Reading a Binder Interface on a Thioredoxin Family Protein, One Mutation at a Time

The target is a thioredoxin family protein from Pseudomonadota, and the sequence shown may be one domain of it: MLCFNSLAESDFHHELAASTGPVLVMFGAPGCGTCRKVEKLLPQAVAGLVTGLYKVDVQQSMGLARAYEVFHLPALFLFVDGRYHAAIESEVTAVKMQQALEQALAAPPQDEP

The starting binder is an antibody Fv, with VH and VL each numbered sequentially as shown: VH: EVQLQQSGAELVKPGASVKLSCTASGFLIDEVYLHWVKQRPEKGLEWIGRIAASSGRIKYDPKFQDKATITADTSSNTAYLQLSSLTSEDTAVYYCAGYWLFDSVYWGQGTTLTVSS VL: DIQMTQSPASLSASVGETVTITCRASGNIGIRLAWYQQKQGKSPQLLVYNADELADGVPSRFSGSGSGTQYSLKINSLQPEDFGSYYCQHVSIIPYTFGGGTKLEIK

In silico complex, binder last:
């Protein structure tokens, strides 16, 4: 079962650069109700679709949130082999996440914000 | 107390420009994304654009790109909306709104702009 | 650009009734939808964010639902203070467009 690994400003780029395959990074906050729901649902919804899950607490890492132009929470970003690939907007179900991730992976990487 | 205070009503002639202000108290404008919204009674709410005052990055609805200029001055804790080449279509109430990252929106009281010859 | 189609444009209802307002997006916006209430002469006020999360202080008779392209705001047991205008807004991709609004009149 996938588990979230926490990232902060100090280790974000280093840890992601070391990752392989498709991974998801969630920006969220403890006080965000939707973030808590997504955090519970996402591991199961993307099982077999990604190799890792990461989370960033925007209240502890405001500089990262601003760098990625995170406006609302939660925000999901797909990285592939350590490189930014896409922002992901989807309902958190197995069917919808598979569709979103397949569509994103079929397209060229977006420009990193 | 968190508050966004907007400048007073404006009556201006067609072809002129106007600069509307929005001053934050109780927080710093570089802590939020600050948005501008236009409202005409027959048209409802229209999103104009936003500024991230911390970075100076600005995004506009393309239909306002040549009409509106959004700026911010972090030293005075104030954001601005400048509207150029005014026409009667610019007659509206203009709101600033401070959006936090998830569940909080602070709205200013609105500024009425009337463009009349 | 994603367009928000809000219906109905106006609605009359009696105190105690249940009403539903809908918004449809021209493209997938996931859960990135907010609902606002605006009373005459006042600024909009956030009711719902992320499609179904109530903002602080909003009575539980309000509820939001939907995902993808179709969304609803439901008001159970309508109260006199609920009259006014309601707007949806997506916050998925810029521009963050609003629906056309629904004027709710209490009879």

Structures and outcomes alike are computed, not measured: each effect comes from comparing the interface scores a structure prediction model gives to two designs.

How does the candidate with Y33F in VH (CDR-H1) and G30A in VL (CDR-L1) stack up against the incumbent, here the starting design, on binding?

Result: Far ahead of it, by prediction, so both mutations are carried forward. The starting design has no reliable modelled placement, so its old contacts cannot be described. In the new model, VH Phe33 lies against the target's Glu69, Val70 and Phe71, and VL Ala30 rests on the target's Ser90. Phe lacks Tyr's hydroxyl, and Ala adds a methyl to Gly, but the two arrive together and the gain cannot be divided between them.

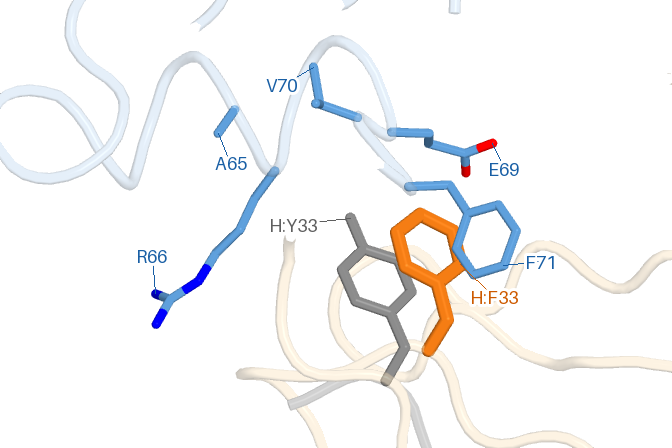
Close-up of Y33F in VH, with the old side chain in gray, the new one in orange and the target's Ala65, Arg66, Glu69, Val70 and Phe71 in blue. Dashes in these pictures mark polar contacts in a single prediction; the text follows the consensus of the predictions, so the two can differ.

If it isn't too much trouble, could you let me know whether R32Q in VL (CDR-L1) is likely to hurt the interaction with the target?

Result: Yes, it is predicted to hurt it badly, and the incumbent stays. Arg32 forms a salt bridge with the target's Glu89, hydrogen-bonds to and lies against His72, and hydrogen-bonds to the backbone of Leu73 and Pro74. With Gln32 the model finds no dependable placement. A likely reason is charge: Gln is polar but neutral, so it cannot replace the salt bridge.

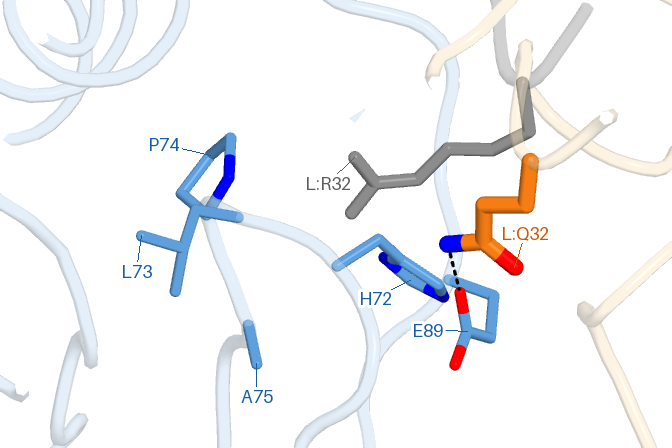
Close-up of R32Q in VL, with the target's His72, Leu73, Pro74, Ala75 and Glu89.

Assume F102Y were introduced in VH (CDR-H3). Is binding to the target predicted to drop?

Result: No, it is predicted to stay about level, and the incumbent is kept. Phe102 sits against the target's Ala29, Gly31, Cys32 and Leu73. Tyr102 keeps all of these but Ala29 and adds a hydrogen bond to Gln59. Both side chains are aromatic and similar in size, which probably explains the small difference.

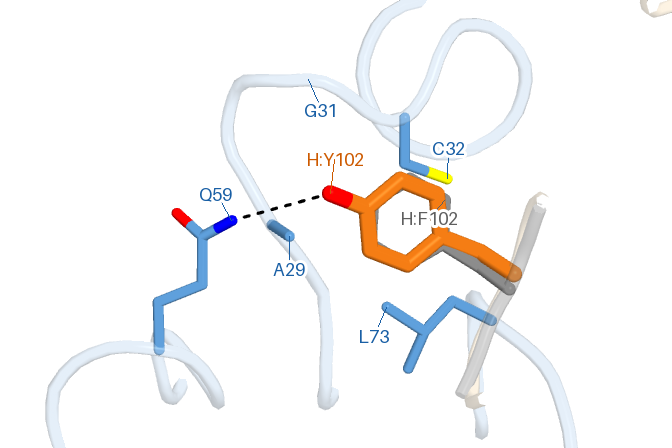
Close-up of F102Y in VH, with the target's Ala29, Gly31, Cys32, Gln59 and Leu73.

How does the I31Y variant in VL (CDR-L1) stack up against the incumbent on binding?

Result: Ahead of it, by prediction, so Tyr31 joins VH Phe33 and VL Ala30 in the incumbent. Ile31 touches only the target's Glu91; Tyr31 keeps that contact and also reaches Thr34. The larger aromatic side chain probably covers more of the target's surface.

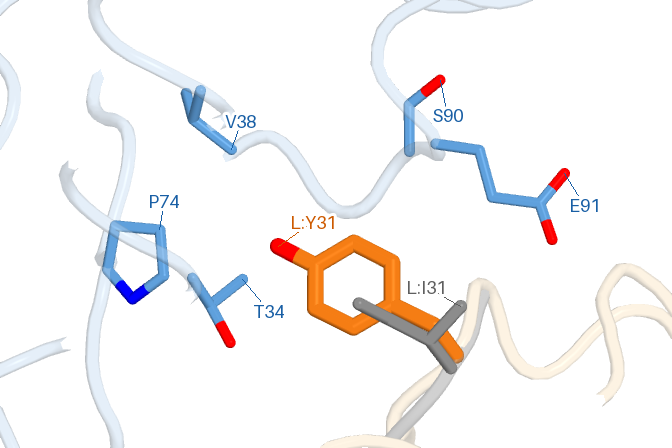
Close-up of I31Y in VL, with the target's Thr34, Val38, Pro74, Ser90 and Glu91.

Could you let me know, if it isn't too much trouble, whether F33E (CDR-H1) together with Y99M (CDR-H3), both in VH, is likely to hurt the interaction with the target?

Result: Yes, the pair is predicted to hurt it severely, and the incumbent stays. Phe33 covers the target's Glu69, Val70 and Phe71, while Glu33 keeps only Phe71. Tyr99 lies against Phe71; Met99 makes just slight contact with Phe71 and His72. Elsewhere, VL Arg32 loses His72 and VL Asn50 loses its hydrogen bond to Thr34, while VL Glu53 gains one to the backbone of Gly33. Placing an acid near the target's acidic Glu69 is probably unfavorable, but the two mutations' shares remain unknown.

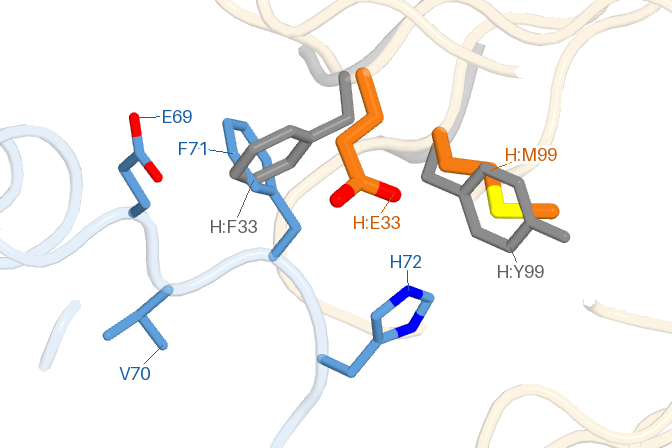
Close-up of F33E and Y99M in VH, with the target's Glu69, Val70, Phe71 and His72.

Assume V91Q were introduced in VL (CDR-L3). Is binding to the target predicted to drop?

Result: No, it is predicted to stay roughly level, and the incumbent is kept. Val91 sits against the target's Phe71 and His72, and its backbone hydrogen-bonds to His72. Gln91 gives up the side-chain contact with His72 but keeps the rest. The surviving backbone bond, which does not depend on the side chain, may be why little changes.

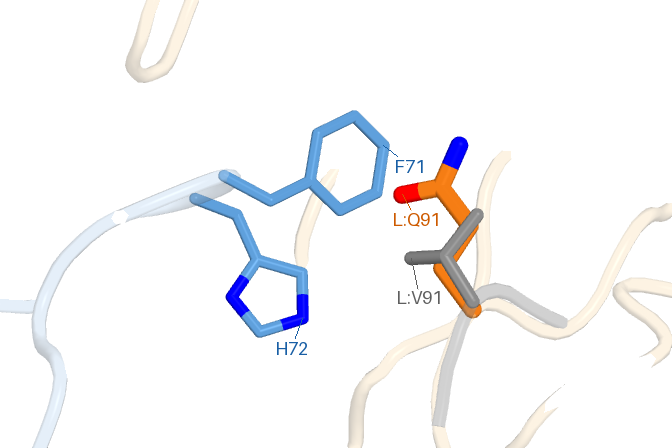
Close-up of V91Q in VL, with the target's Phe71 and His72.

How does the candidate pairing L101P in VH (CDR-H3) with P95L in VL (CDR-L3) stack up against the incumbent on binding?

Result: Far behind it, by prediction, and the incumbent stays. VH Leu101 only grazes the target's Phe71, and VL Pro95 has no lasting contact with the target. With both changed, the model no longer settles on a placement. Such modest contacts do not explain so large a loss, and nothing here shows which mutation matters more.

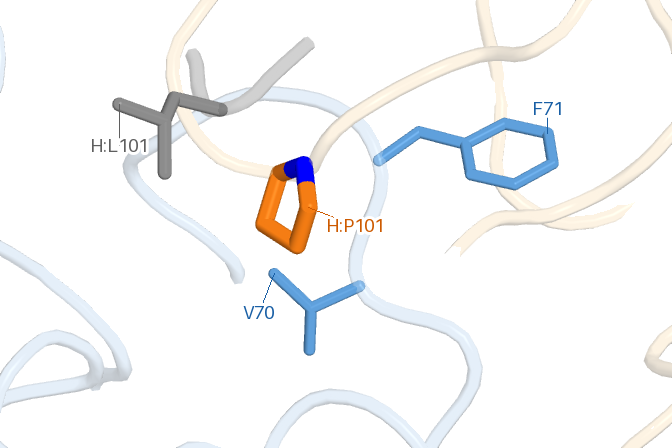
Close-up of L101P in VH, with the target's Val70 and Phe71.

If it isn't too much trouble, could you let me know whether I94K in VL (CDR-L3) is likely to hurt the interaction with the target?

Result: Yes, it is predicted to hurt it greatly, and the incumbent stays. Ile94 has no consistent contact with the target, yet with Lys94 a trustworthy placement disappears. The contacts do not explain this. What is clear is that an oily side chain gives way to a charged one, and the model tolerates that poorly.

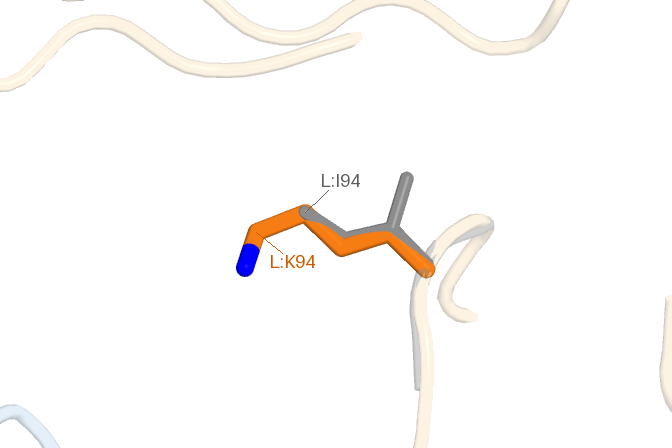
Close-up of I94K in VL, laid onto the earlier design's pose, with no target residue close enough to be drawn.

Assume I93Y and I94K were introduced together in VL (CDR-L3). Is binding to the target predicted to drop?

Result: Yes, it is predicted to drop a long way, and the incumbent stays. Neither Ile has a stable contact with the target. Tyr93 brushes Glu89, and Lys94 still finds no regular partner. Lys94 is also far behind on its own, so it may account for much of the loss; the effect of Tyr93 alone is unknown.

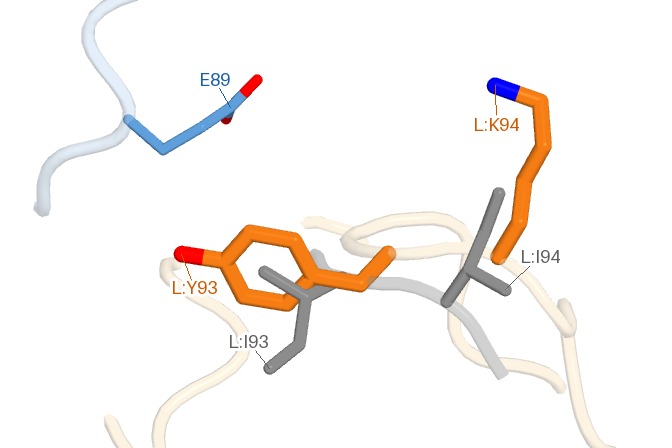
Close-up of I93Y and I94K in VL, with the target's Glu89.

How does the D30T variant in VH (CDR-H1) stack up against the incumbent on binding?

Result: Roughly level with it, by prediction, and the incumbent is kept. Asp30 makes only slight contact with the target's Arg66, and so does Thr30. Asp and Arg carry opposite charges, but the model shows no salt bridge between them, so removing the charge probably costs little.

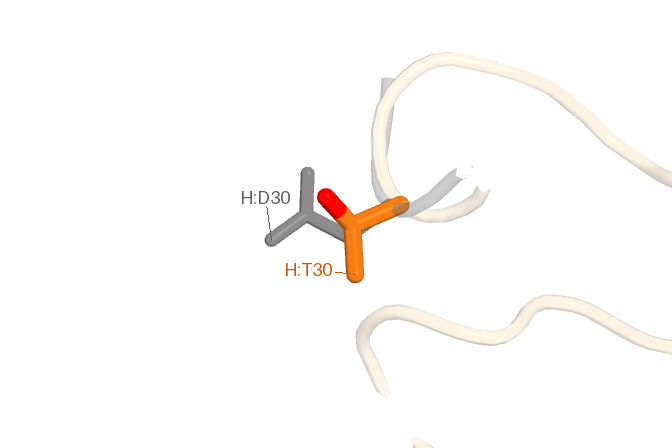
Close-up of D30T in VH, with no target residue close enough to be drawn.

Could you let me know, if it isn't too much trouble, whether L28T alongside D30T, both in VH (CDR-H1), is likely to hurt the interaction with the target?

Result: No, the interaction is predicted to stay about the same, and the incumbent is kept. Residue 28 has no persistent contact with the target as Leu or as Thr, and residue 30 touches Arg66 lightly either way. With so little contact to lose, a level outcome is unsurprising.

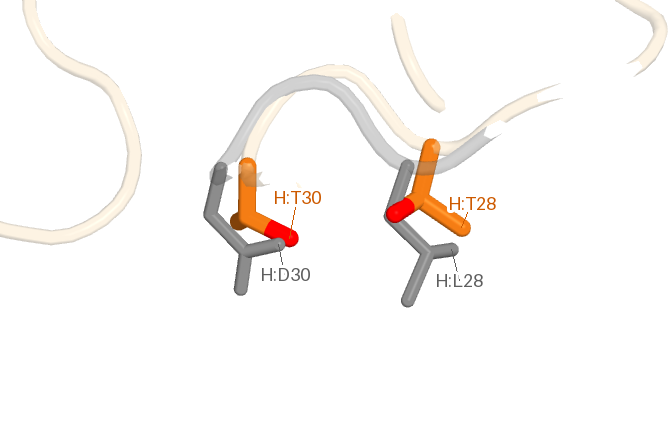
Close-up of D30T and L28T in VH, with no target residue close enough to be drawn.

Assume Y96R were introduced in VL (CDR-L3). Is binding to the target predicted to drop?

Result: Yes, it is predicted to drop sharply, and the incumbent stays. Tyr96 lies against the target's Phe71, one aromatic side chain beside another. With Arg96 the model offers no convincing placement. A charged side chain is probably a poor substitute for an aromatic one beside Phe71.

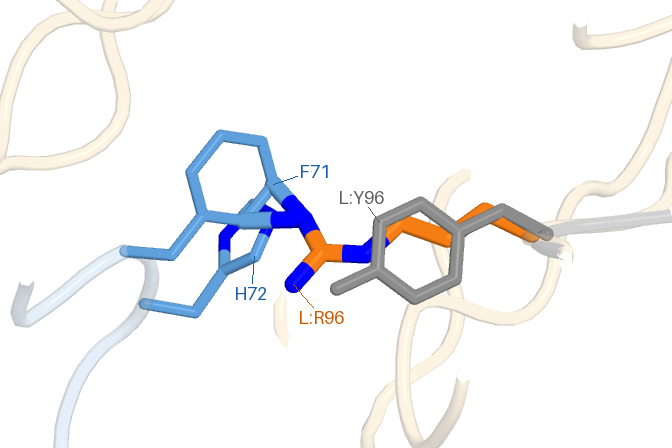
Close-up of Y96R in VL, with the target's Phe71 and His72.

How does the F102I variant in VH (CDR-H3) stack up against the incumbent on binding?

Result: Behind it, by prediction, and the incumbent stays. Phe102 rests on the target's Ala29, Cys32 and Leu73. Ile102 leaves all three for Phe71, which it also meets through a backbone-to-backbone hydrogen bond. VL gains contacts with Glu91 and Val92, but Arg32 loses its hydrogen bond to the backbone of Leu73, Asn50 its packing against Thr34, and Glu53 its salt bridge with Lys37. Ile is smaller and not aromatic, so it probably fills Phe's place less well.

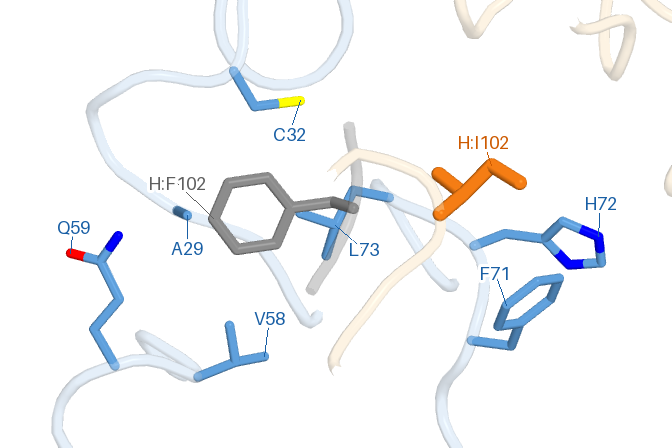
Close-up of F102I in VH, with the target's Ala29, Cys32, Val58, Gln59, Phe71, His72 and Leu73.

If it isn't too much trouble, could you let me know whether R57I in VH (CDR-H2) is likely to hurt the interaction with the target?

Result: Yes, it is predicted to hurt it severely, and the incumbent stays. Arg57 lies along the target's Glu69 and forms a salt bridge with it. Ile57 leaves the model without a credible placement. Ile has no charge to pair with Glu69, which is the likely reason.

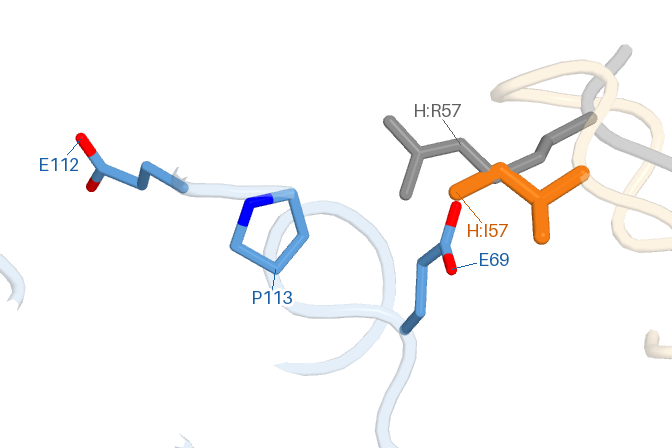
Close-up of R57I in VH, with the target's Glu69, Glu112 and Pro113.

Assume F33N were introduced in VH (CDR-H1). Is binding to the target predicted to drop?

Result: Yes, it is predicted to drop steeply, and the incumbent stays. Phe33 covers the target's Glu69, Val70 and Phe71; with Asn33 no secure placement remains. Asn is smaller, polar and not aromatic, so it probably cannot replace Phe's broad nonpolar contact.

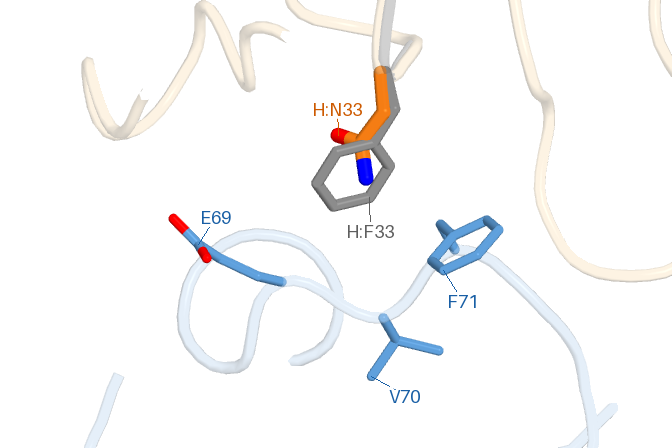
Close-up of F33N in VH, laid onto the earlier design's pose, with the target's Glu69, Val70 and Phe71.

The overall best design is therefore the incumbent carrying Y33F in VH with G30A and I31Y in VL. It is predicted to bind far better than the starting design, though its modelled interface earns only moderate confidence: VH: EVQLQQSGAELVKPGASVKLSCTASGFLIDEVFLHWVKQRPEKGLEWIGRIAASSGRIKYDPKFQDKATITADTSSNTAYLQLSSLTSEDTAVYYCAGYWLFDSVYWGQGTTLTVSS VL: DIQMTQSPASLSASVGETVTITCRASGNIAYRLAWYQQKQGKSPQLLVYNADELADGVPSRFSGSGSGTQYSLKINSLQPEDFGSYYCQHVSIIPYTFGGGTKLEIK

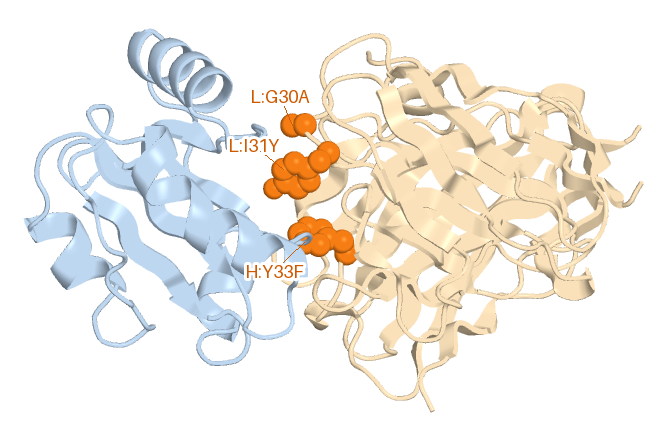
The whole final complex, with the target in pale blue, the binder in pale orange and the side chains that differ from the start as orange spheres.

What does this target want from a binder? Around its Phe71, the predictions favor aromatic side chains: Phe at VH 33, where Asn fares far worse, and Tyr at VL 96, where Arg does. VH 102 also suits an aromatic residue, with Phe and Tyr about level and Ile behind. The target's acidic residues call for positive charge: Arg at VH 57 for Glu69, and Arg at VL 32 for Glu89. VH Arg50 also pairs with Glu69 in the model, while VL Asp52 and Glu53 pair with the target's Lys37, but none of these three is tested by mutation. At VL 31, Tyr is favored over Ile.

The predictions advise against Lys at VL 94, even though the contacts do not say why. They also disfavor Glu at VH 33 combined with Met at VH 99, and Pro at VH 101 combined with Leu at VL 95, without showing which partner does the harm. VH 30 and VL 91 look more forgiving, as does VH 28 when changed along with VH 30.